# Editing a minibinder against YjaB

The target is the peptidyl-lysine N-acetyltransferase YjaB from Escherichia coli.

Target sequence: MVISIRRSRHEEGEELVAIWCRSVDATHDFLSAEYRTELEDLVRSFLPEAPLWVAVNERDQPVGFMLLSGQHMDALFIDPDVRGCGVGRVLVEHALSMAPELTTNVNEQNEQAVGFYKKVGFKVTGRSEVDDLGKPYPLLNLAYVGA

Starting binder sequence: MPEDLEYMKRNMLPILREVGKMPPEEKRELLRKYPPVFFAAIFFFIFGGGFKQLTEEEKEELRALYRTLMEIRKEERRNQ

In silico complex, binder last:
Amino acid sequence: MVISIRRSRHEEGEELVAIWCRSVDATHDFLSAEYRTELEDLVRSFLPEAPLWVAVNERDQPVGFMLLSGQHMDALFIDPDVRGCGVGRVLVEHALSMAPELTTNVNEQNEQAVGFYKKVGFKVTGRSEVDDLGKPYPLLNLAYVGA
Amino acid sequence: MPEDLEYMKRNMLPILREVGKMPPEEKRELLRKYPPVFFAAIFFFIFGGGFKQLTEEEKEELRALYRTLMEIRKEERRNQ
């Protein structure tokens, strides 16, 4: 699969929400059903307006996306159907080209993503007992140090 | 401006604080009128790097605003 990176388009909002839903349902089974629904409502309102970087296949179809603000990657979501095809690494490399001191956060309970970040060169620098909404889903703080 | 998330964070935080200080009915009316703008701003601070630079008091202010916005959305869905 050949992966290209571009900005998202406003009209792609529903497709990006679908990627978010599939990714979270595959990797975040620890969330309560109520909180999962709450997060989807927030994401559905936001993604169409968000200035995302999108990974697309050869047919210009989104297969993953990330949100970058300064040196912090706020979000990284990959369609699970293409997991292991290097989409996440390509998005991280794109972020590093703009933000060489890259940081991010990940749910401690998302073991697959924790493993991914460590493999591509992130180190744990801290931990929060709650997520940013104050819910009891601990976050690991990560900083890129090189693989 | 949407391509520069850092610019949005710097300029939206003072606005969110002023909204958070409003009387409850005025706050709800404003949040109901402009929900995409407030969702975007709150999302950037809650899920972005900007939130980590806030005091616990500031974090709770944004969490309270988020809860009010979610209550409004639940009310709107029940009335449909």
């Amino acid at each position: 699969m050949v992966i290209s990176i571009r900005r998202s388009r406003h009209e792609e909002g529903e497709e990006l929400v679908a990627i978010w839903c599939r990714s979270v349902d595959a990797t975040h089974d620890f969330l309560s059903a109520e909180y999962r629904t709450e997060l989807e409502d927030l994401v559905r309102s936001f993604l169409p307006e968000a200035p995302l970087w999108v990974a697309v296949n050869e047919r210009d179809q989104p297969v993953g996306f990330m949100l970058l603000s300064g040196q912090h990657m706020d979000a990284l979501f990959i369609d699970p159907d293409v997991r292991g095809c290097g989409v996440g690494r390509v998005l991280v490399e794109h972020a590093l080209s703009m933000a060489p001191e890259l940081t991010t956060n990940v749910n401690e309970q998302n073991e697959q993503a924790v493993g991914f970040y460590k493999k591509v060169g992130f180190k744990v620098t801290g931990r929060s007992e709650v997520d940013d909404l104050g819910k009891p889903y601990p976050l690991l703080n990560l900083a890129y140090v090189g693989a | 401006m949407p391509e520069d998330l850092e610019y949005m964070k710097r300029n939206m935080l003072p606005i969110l604080r002023e909204v958070g200080k409003m009387p409850p009915e005025e706050k709800r009316e404003l949040l109901r009128k402009y929900p995409p703008v407030f969702f975007a701003a709150i999302f950037f601070f809650i899920f972005g790097g900007g939130f980590k630079q806030l005091t616990e008091e500031e974090k709770e202010e944004l969490r309270a605003l988020y809860r009010t916005l979610m209550e409004i959305r639940k009310e709107e869905r029940r009335n449909q």

Every structure and binding outcome described here comes from computational prediction, with nothing measured by experiment.

Variant 1. With Leu5Arg + Phe43Tyr + Phe47Arg, predicted binding drops relative to the starting binder. Originally, binder Phe43 rests against target Leu42 and Phe46, binder Phe47 lies against target Leu42 and Leu133, and binder Leu5 has no stable contact. The variant cannot be placed reliably on the target. Adding a hydroxyl and a charge to a greasy contact may be costly, though the edits cannot be judged separately. The starting binder remains the template, meaning the best design so far and the one that receives the next edits.

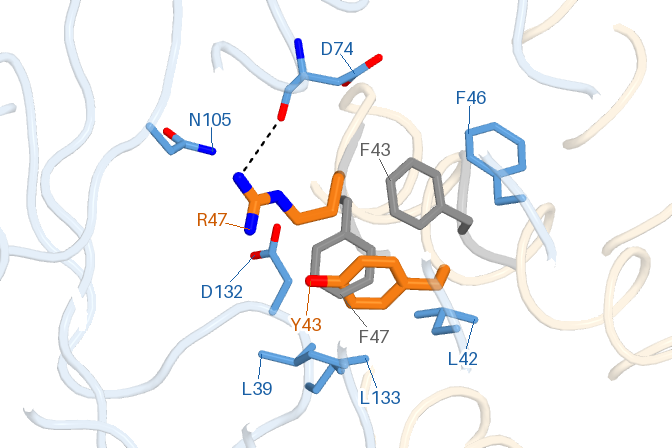
Phe47Arg and Phe43Tyr near target Leu42, Phe46 and Leu133, with old side chains in gray, new ones in orange and target residues in blue. The close-ups each come from a single predicted structure, whose polar contacts are dashed; some don't hold up in repeat predictions, and the text doesn't count them.

Variant 2. The affinity of Val37Glu + Phe39Glu + Arg63Trp is estimated to be lower than the template's. In the template's third helix, Val37 makes no lasting contact, while Phe39 leans on target Leu42 and Ser45. Binder Arg63, in the fifth helix, hydrogen-bonds to the backbone of target Asp132 and presses against Leu133. Tryptophan would struggle to reproduce that bond, but with three edits and no dependable model of the complex, this is only one possible cause. The edits are dropped.

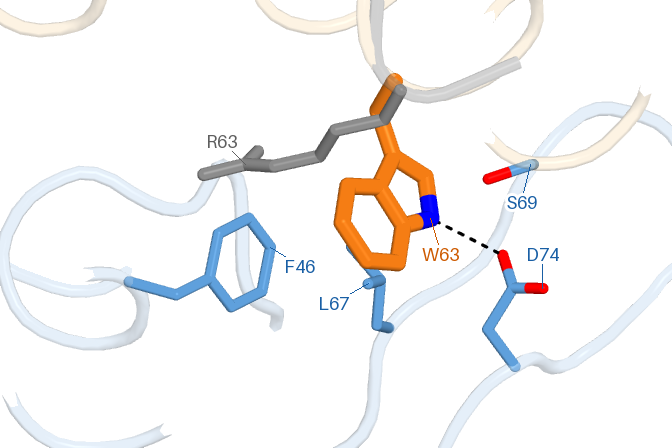
Arg63Trp with target Phe46, Leu67, Ser69 and Asp74, the old binder overlaid on the new pose.

Variant 3. With Met1Ser + Ile72Val, the binder is predicted to hold the target about as firmly as before. Neither Met1 at the binder's tip nor Ile72 in its fifth helix steadily touches the target in the template, which fits a neutral result. The variant's placement is uncertain, however, so its own contacts are unknown. The template stays as it is.

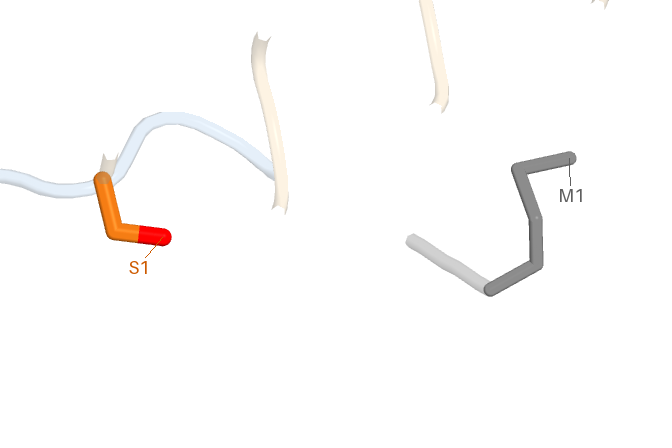
Met1Ser, with the old binder overlaid on the new pose and no target residue near enough to draw.

Variant 4. The Glu3Tyr + Ile46Ser variant is expected to bind more avidly than the template. In the binder's opening loop, Glu3 has no regular partner, whereas Tyr3 settles against target Phe46. In the third helix, Ile46 touches target Asp132 and Leu133, and the smaller Ser46 keeps only Leu133. Binder Lys74 gains a salt bridge to target Glu34, while binder Lys52 loses its bridge to target Asp132 and binder Phe47 leaves target Leu42. Either the new aromatic pairing or a more polar residue beside the target's acidic loop could explain the gain. This variant becomes the template.

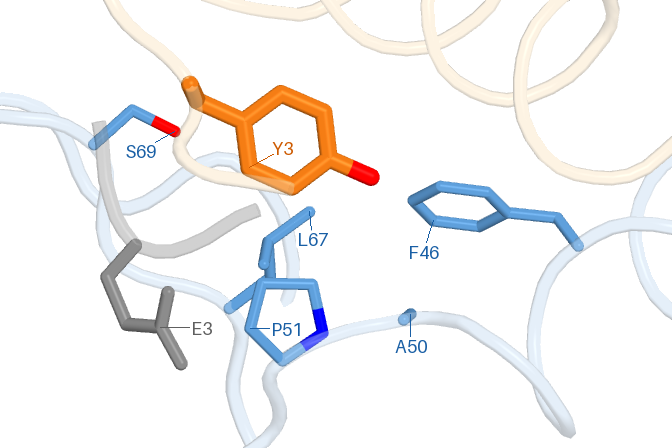
Glu3Tyr with target Phe46, Ala50, Pro51, Leu67 and Ser69, the old binder overlaid on the new pose.

Variant 5. Put simply, Tyr3Glu + Arg63Tyr is predicted to make the binder stick far less tightly. The first edit removes the ring that meets target Phe46. The second removes an arginine that bonds to the backbone of target Asp132 and lies along Leu133 and Gly134. No trustworthy arrangement of the complex emerges. Disturbing two separate footholds at once plausibly accounts for the large loss, and neither edit is kept.

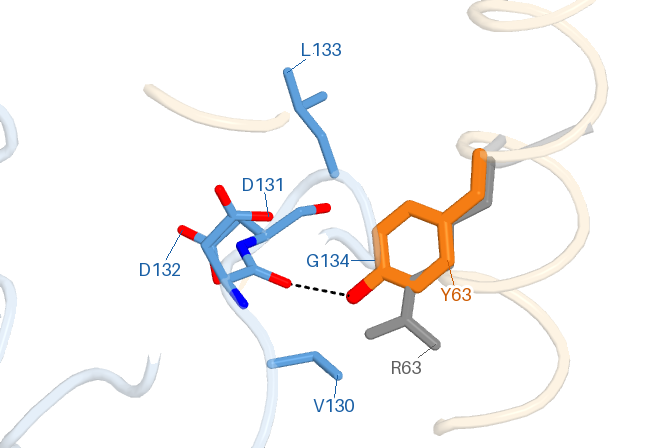
Arg63Tyr beside the target loop from Val130 to Gly134.

Variant 6. Given Phe43Leu, modelled binding drops. In the template, this third-helix phenylalanine sits against target Phe46, and leucine touches both Phe46 and Leu42. The binder also shifts: its Phe47 leaves target Leu133 for Phe46 and Asp74, and its Lys52 hydrogen-bonds to target His72. These new contacts do not make a better design. Because the edit stands alone, it suggests that the size or flat shape of phenylalanine matters here, beyond simple hydrophobicity. The template keeps Phe43.

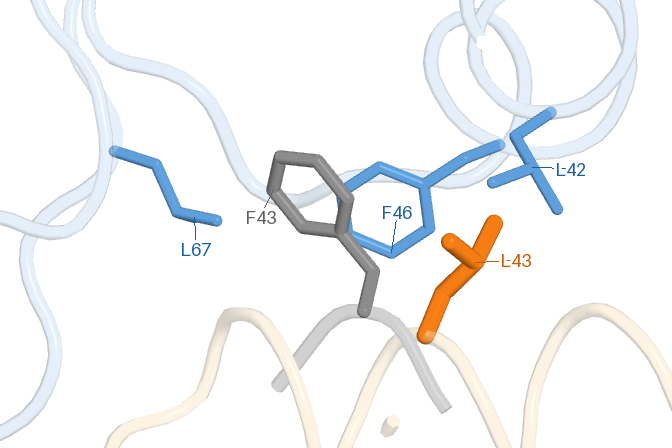
Phe43Leu with target Leu42, Phe46 and Leu67.

Variant 7. The affinity of Phe43Glu + Arg73Asp is estimated to be far below the template's. Before the edits, binder Phe43 meets target Phe46, and binder Arg73 in the fifth helix forms a salt bridge with target Asp41. Afterward, the binder has no well-defined position. Both changes look chemically unfavorable, since one puts a charge on a hydrophobic patch and the other sets an acid opposite an acid. Their shares of the loss are unknown, and both are discarded.

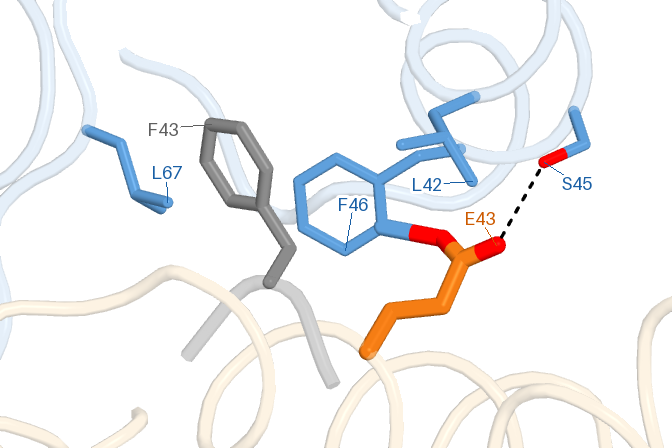
Phe43Glu with target Leu42, Ser45, Phe46 and Leu67.

Variant 8. With Phe44His + Lys52His, the binder is computed to hold the target about as firmly as the template does. Phe44 in the binder's third helix has no consistent contact, and histidine there only grazes target Ser69. Lys52 in the fourth helix brushes target His72 and Asn105, which its replacement does not. As the binder shifts, its Phe47 reaches target Leu42, its Arg63 bonds to the backbone of target Asp131, and its Met70 meets target Asp41. The rearrangement brings no clear benefit, so the template is unchanged.

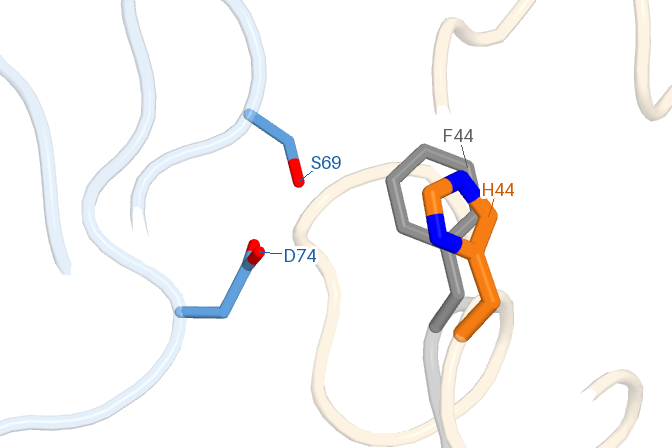
Phe44His with target Ser69 and Asp74.

Variant 9. The Phe47Asn + Gly48Asn variant is expected to bind less avidly than the template. Binder Phe47, in the loop between the third and fourth helices, nestles against target Leu39 and Leu133. Binder Gly48 begins the fourth helix, just within reach of target His72, Asp74 and Asp132. The new complex is too uncertain to read. The cost could come from lost packing at position 47, or from crowding where glycine has no side chain. Neither edit goes forward.

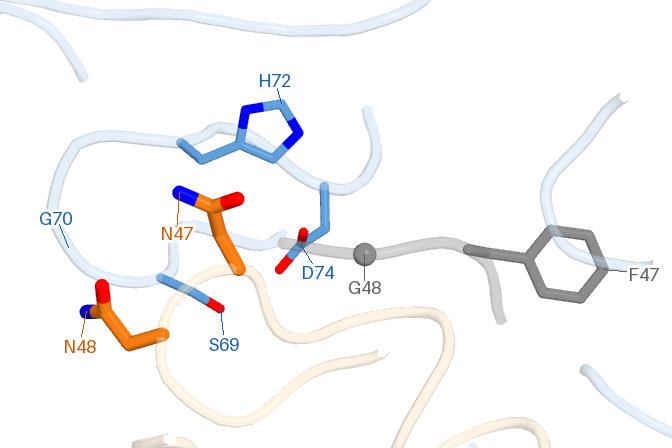
Phe47Asn and Gly48Asn with target Ser69, Gly70, His72 and Asp74, the old binder overlaid on the new pose.

Variant 10. Met12Glu + Pro35Met is predicted to make the binder stick less tightly. These positions, in the binder's first and third helices, have no steady contact with the target before or after. Yet the binder moves, gaining a hydrogen bond from its Lys52 to target Asn105 and losing the salt bridge from its Lys74 to target Glu34. Direct contacts at the edited sites do not explain the result, which may reflect a change in the binder's own packing. The template stands.

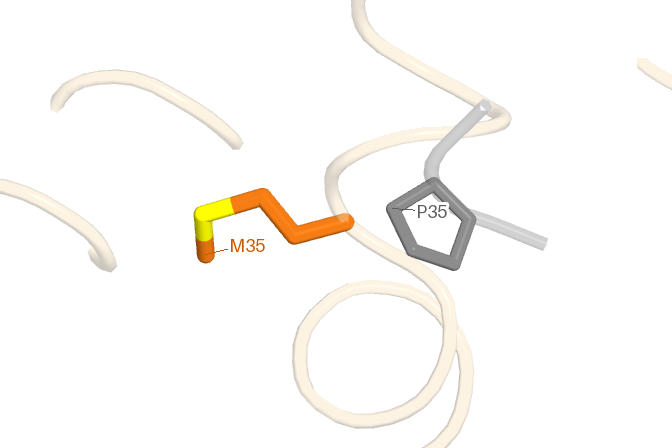
Pro35Met, with the old binder overlaid on the new pose and no target residue close enough to show.

Variant 11. Given Phe51Lys, predicted binding stays about level. Phe51 in the binder's fourth helix lies against target Asp132, and lysine preserves that contact while adding a salt bridge. Elsewhere, binder Tyr3 forms a backbone hydrogen bond with target Glu49, binder Asp4 meets target Pro51, and binder Leu5 meets target Ser69. The salt bridge may only repay the cost of drawing its charges out of water, but the contacts do not show why the other additions fail to help. Phe51 is retained.

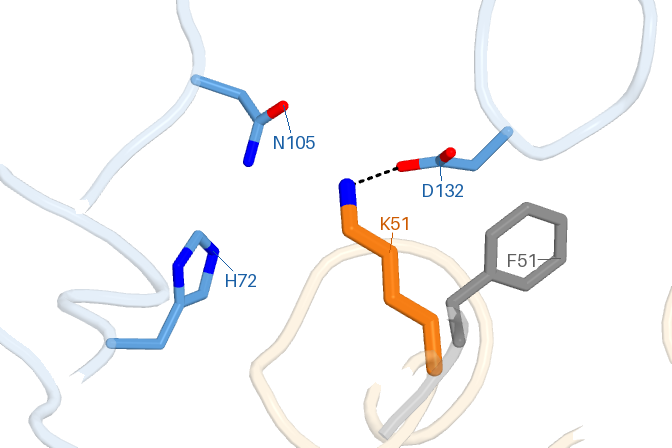
Phe51Lys with target His72, Asn105 and Asp132.

Variant 12. The Gly49Tyr variant's affinity is estimated to be lower than the template's. Gly49, in the binder's fourth helix, lightly touches target His72 and Asp74, both on a strand. With tyrosine in its place, the prediction finds no convincing way to seat the binder. A likely reading is that the helix passes too close to the strand to accommodate a large ring. The glycine stays.

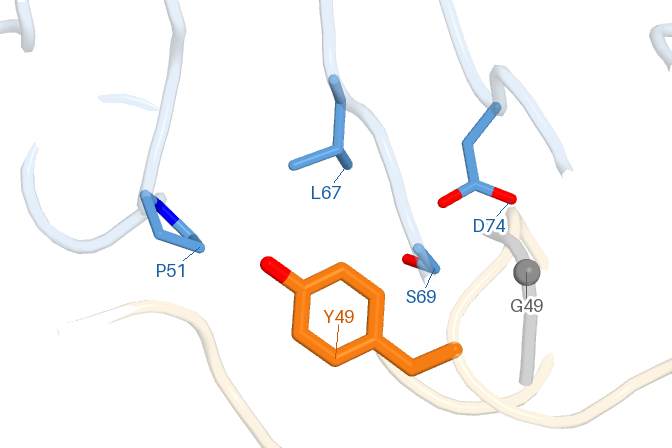
Gly49Tyr with target Pro51, Leu67, Ser69 and Asp74, the old binder overlaid on the new pose.

Variant 13. With Pro35Leu + Phe39Glu + Phe47Gln, the binder is predicted to hold the target far more firmly. Binder position 35 remains out of contact. Binder Glu39 keeps the phenylalanine's packing against target Leu42 and Ser45 and adds a hydrogen bond to Ser45. Binder Gln47 gives up target Leu39 and Leu133 and merely skims Asp74, while the salt bridge from binder Arg73 to target Asp41 disappears. Polar side chains may suit these partly polar surroundings, and replacing proline may steady the third helix, but no edit can be credited alone. Phe39Glu also appears in variant 2, a reminder that a losing combination does not condemn each member. All three edits enter the template.

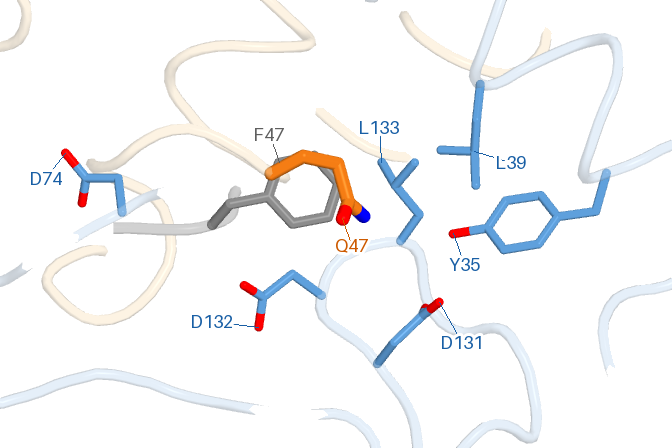
Phe47Gln with target Tyr35, Leu39, Asp74 and Asp131 through Leu133.

Variant 14. The Pro2Arg + Ile42Val variant is expected to bind more avidly than the template. In the binder's opening loop, Pro2 has no stable partner, but Arg2 hydrogen-bonds to target Ser8 and to the backbones of Ser8 and Ala50. In the third helix, Val42 packs against target Leu42, where isoleucine only grazes Leu42 and Leu133. Binder Tyr3 gains a bond to the backbone of target Ser45, the backbone of binder Gly50 bonds to target Asp74, and binder Phe51 meets target His72. Binder Tyr66 loses touch with target Leu42. A better-anchored loop and a snugger helix could each contribute, and both edits are carried forward.

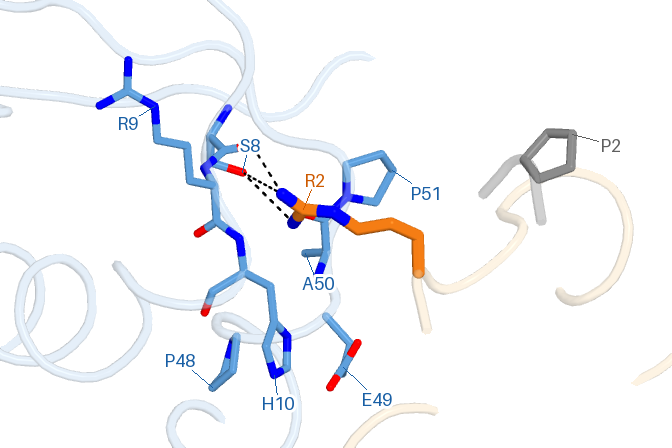
Pro2Arg with target Ser8 through His10 and Pro48 through Pro51, the old binder overlaid on the new pose.

Variant 15. Put simply, Asp4Thr is predicted to make the binder stick more tightly. Asp4 in the binder's opening loop has no lasting contact, whereas threonine rests on target Pro51. Binder Met1 now lies against target Arg7 and Pro51, and binder Arg2 trades its bonds to target Ser8 and Ala50 for a backbone pairing with target Glu49. An uncharged side chain with a methyl group probably suits the proline ring better than a carboxylate does. The edit is kept.

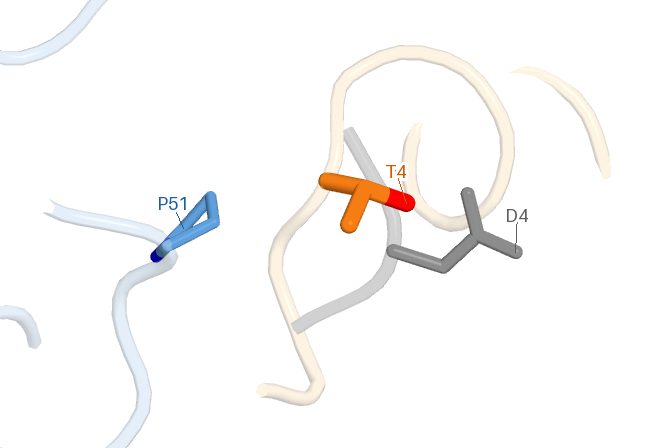
Asp4Thr with target Pro51.

The best design overall is variant 15, which carries Pro2Arg + Glu3Tyr + Asp4Thr + Pro35Leu + Phe39Glu + Ile42Val + Ile46Ser + Phe47Gln. Its predicted binding is far better than the starting binder's, and its interface is modelled with confidence.

Final binder sequence: MRYTLEYMKRNMLPILREVGKMPPEEKRELLRKYLPVFEAAVFFFSQGGGFKQLTEEEKEELRALYRTLMEIRKEERRNQ

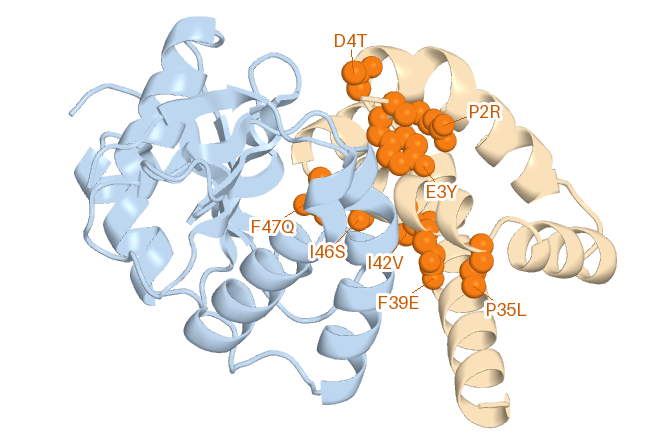
The whole final complex, with the target in pale blue, the binder in pale orange and side chains that differ from the start as orange spheres.

Against YjaB, the predictions favor a hydrophobic center with polar edges. The binder's third helix supplies the center, where Ala40, Val42, Phe43 and Phe44 together cover target Leu42, Val43 and Phe46. Phenylalanine at binder position 43 outperforms leucine in a direct comparison. At the edges, binder Glu39 bonds to target Ser45, binder Ser46 meets target Leu133, and binder Gln47 meets target Asp74, although each is supported only as part of a combined change.

The predictions also favor an opening loop that lies along the target, with an aromatic residue at binder position 3 beside target Phe46, threonine at position 4 on target Pro51, and backbone bonds to target Glu49. In the fifth helix, the favored design keeps binder Arg63 bonded to the backbone of target Asp131 and Asp132, and binder Tyr66 bonded to target Glu38 and Lys135. The positive charges of binder Lys74 and Arg77 pair with target Glu34 and Asp41, respectively.

The clearest things to avoid are a bulky residue at binder Gly49, whose backbone bonds to target Asp74 in the final model, and the loss of binder Phe43. Combined edits also argue, less directly, against aromatic residues at binder position 63 and acids at positions 43 and 73. Extra contacts alone are a poor guide, since several variants gain them with no rise in predicted affinity.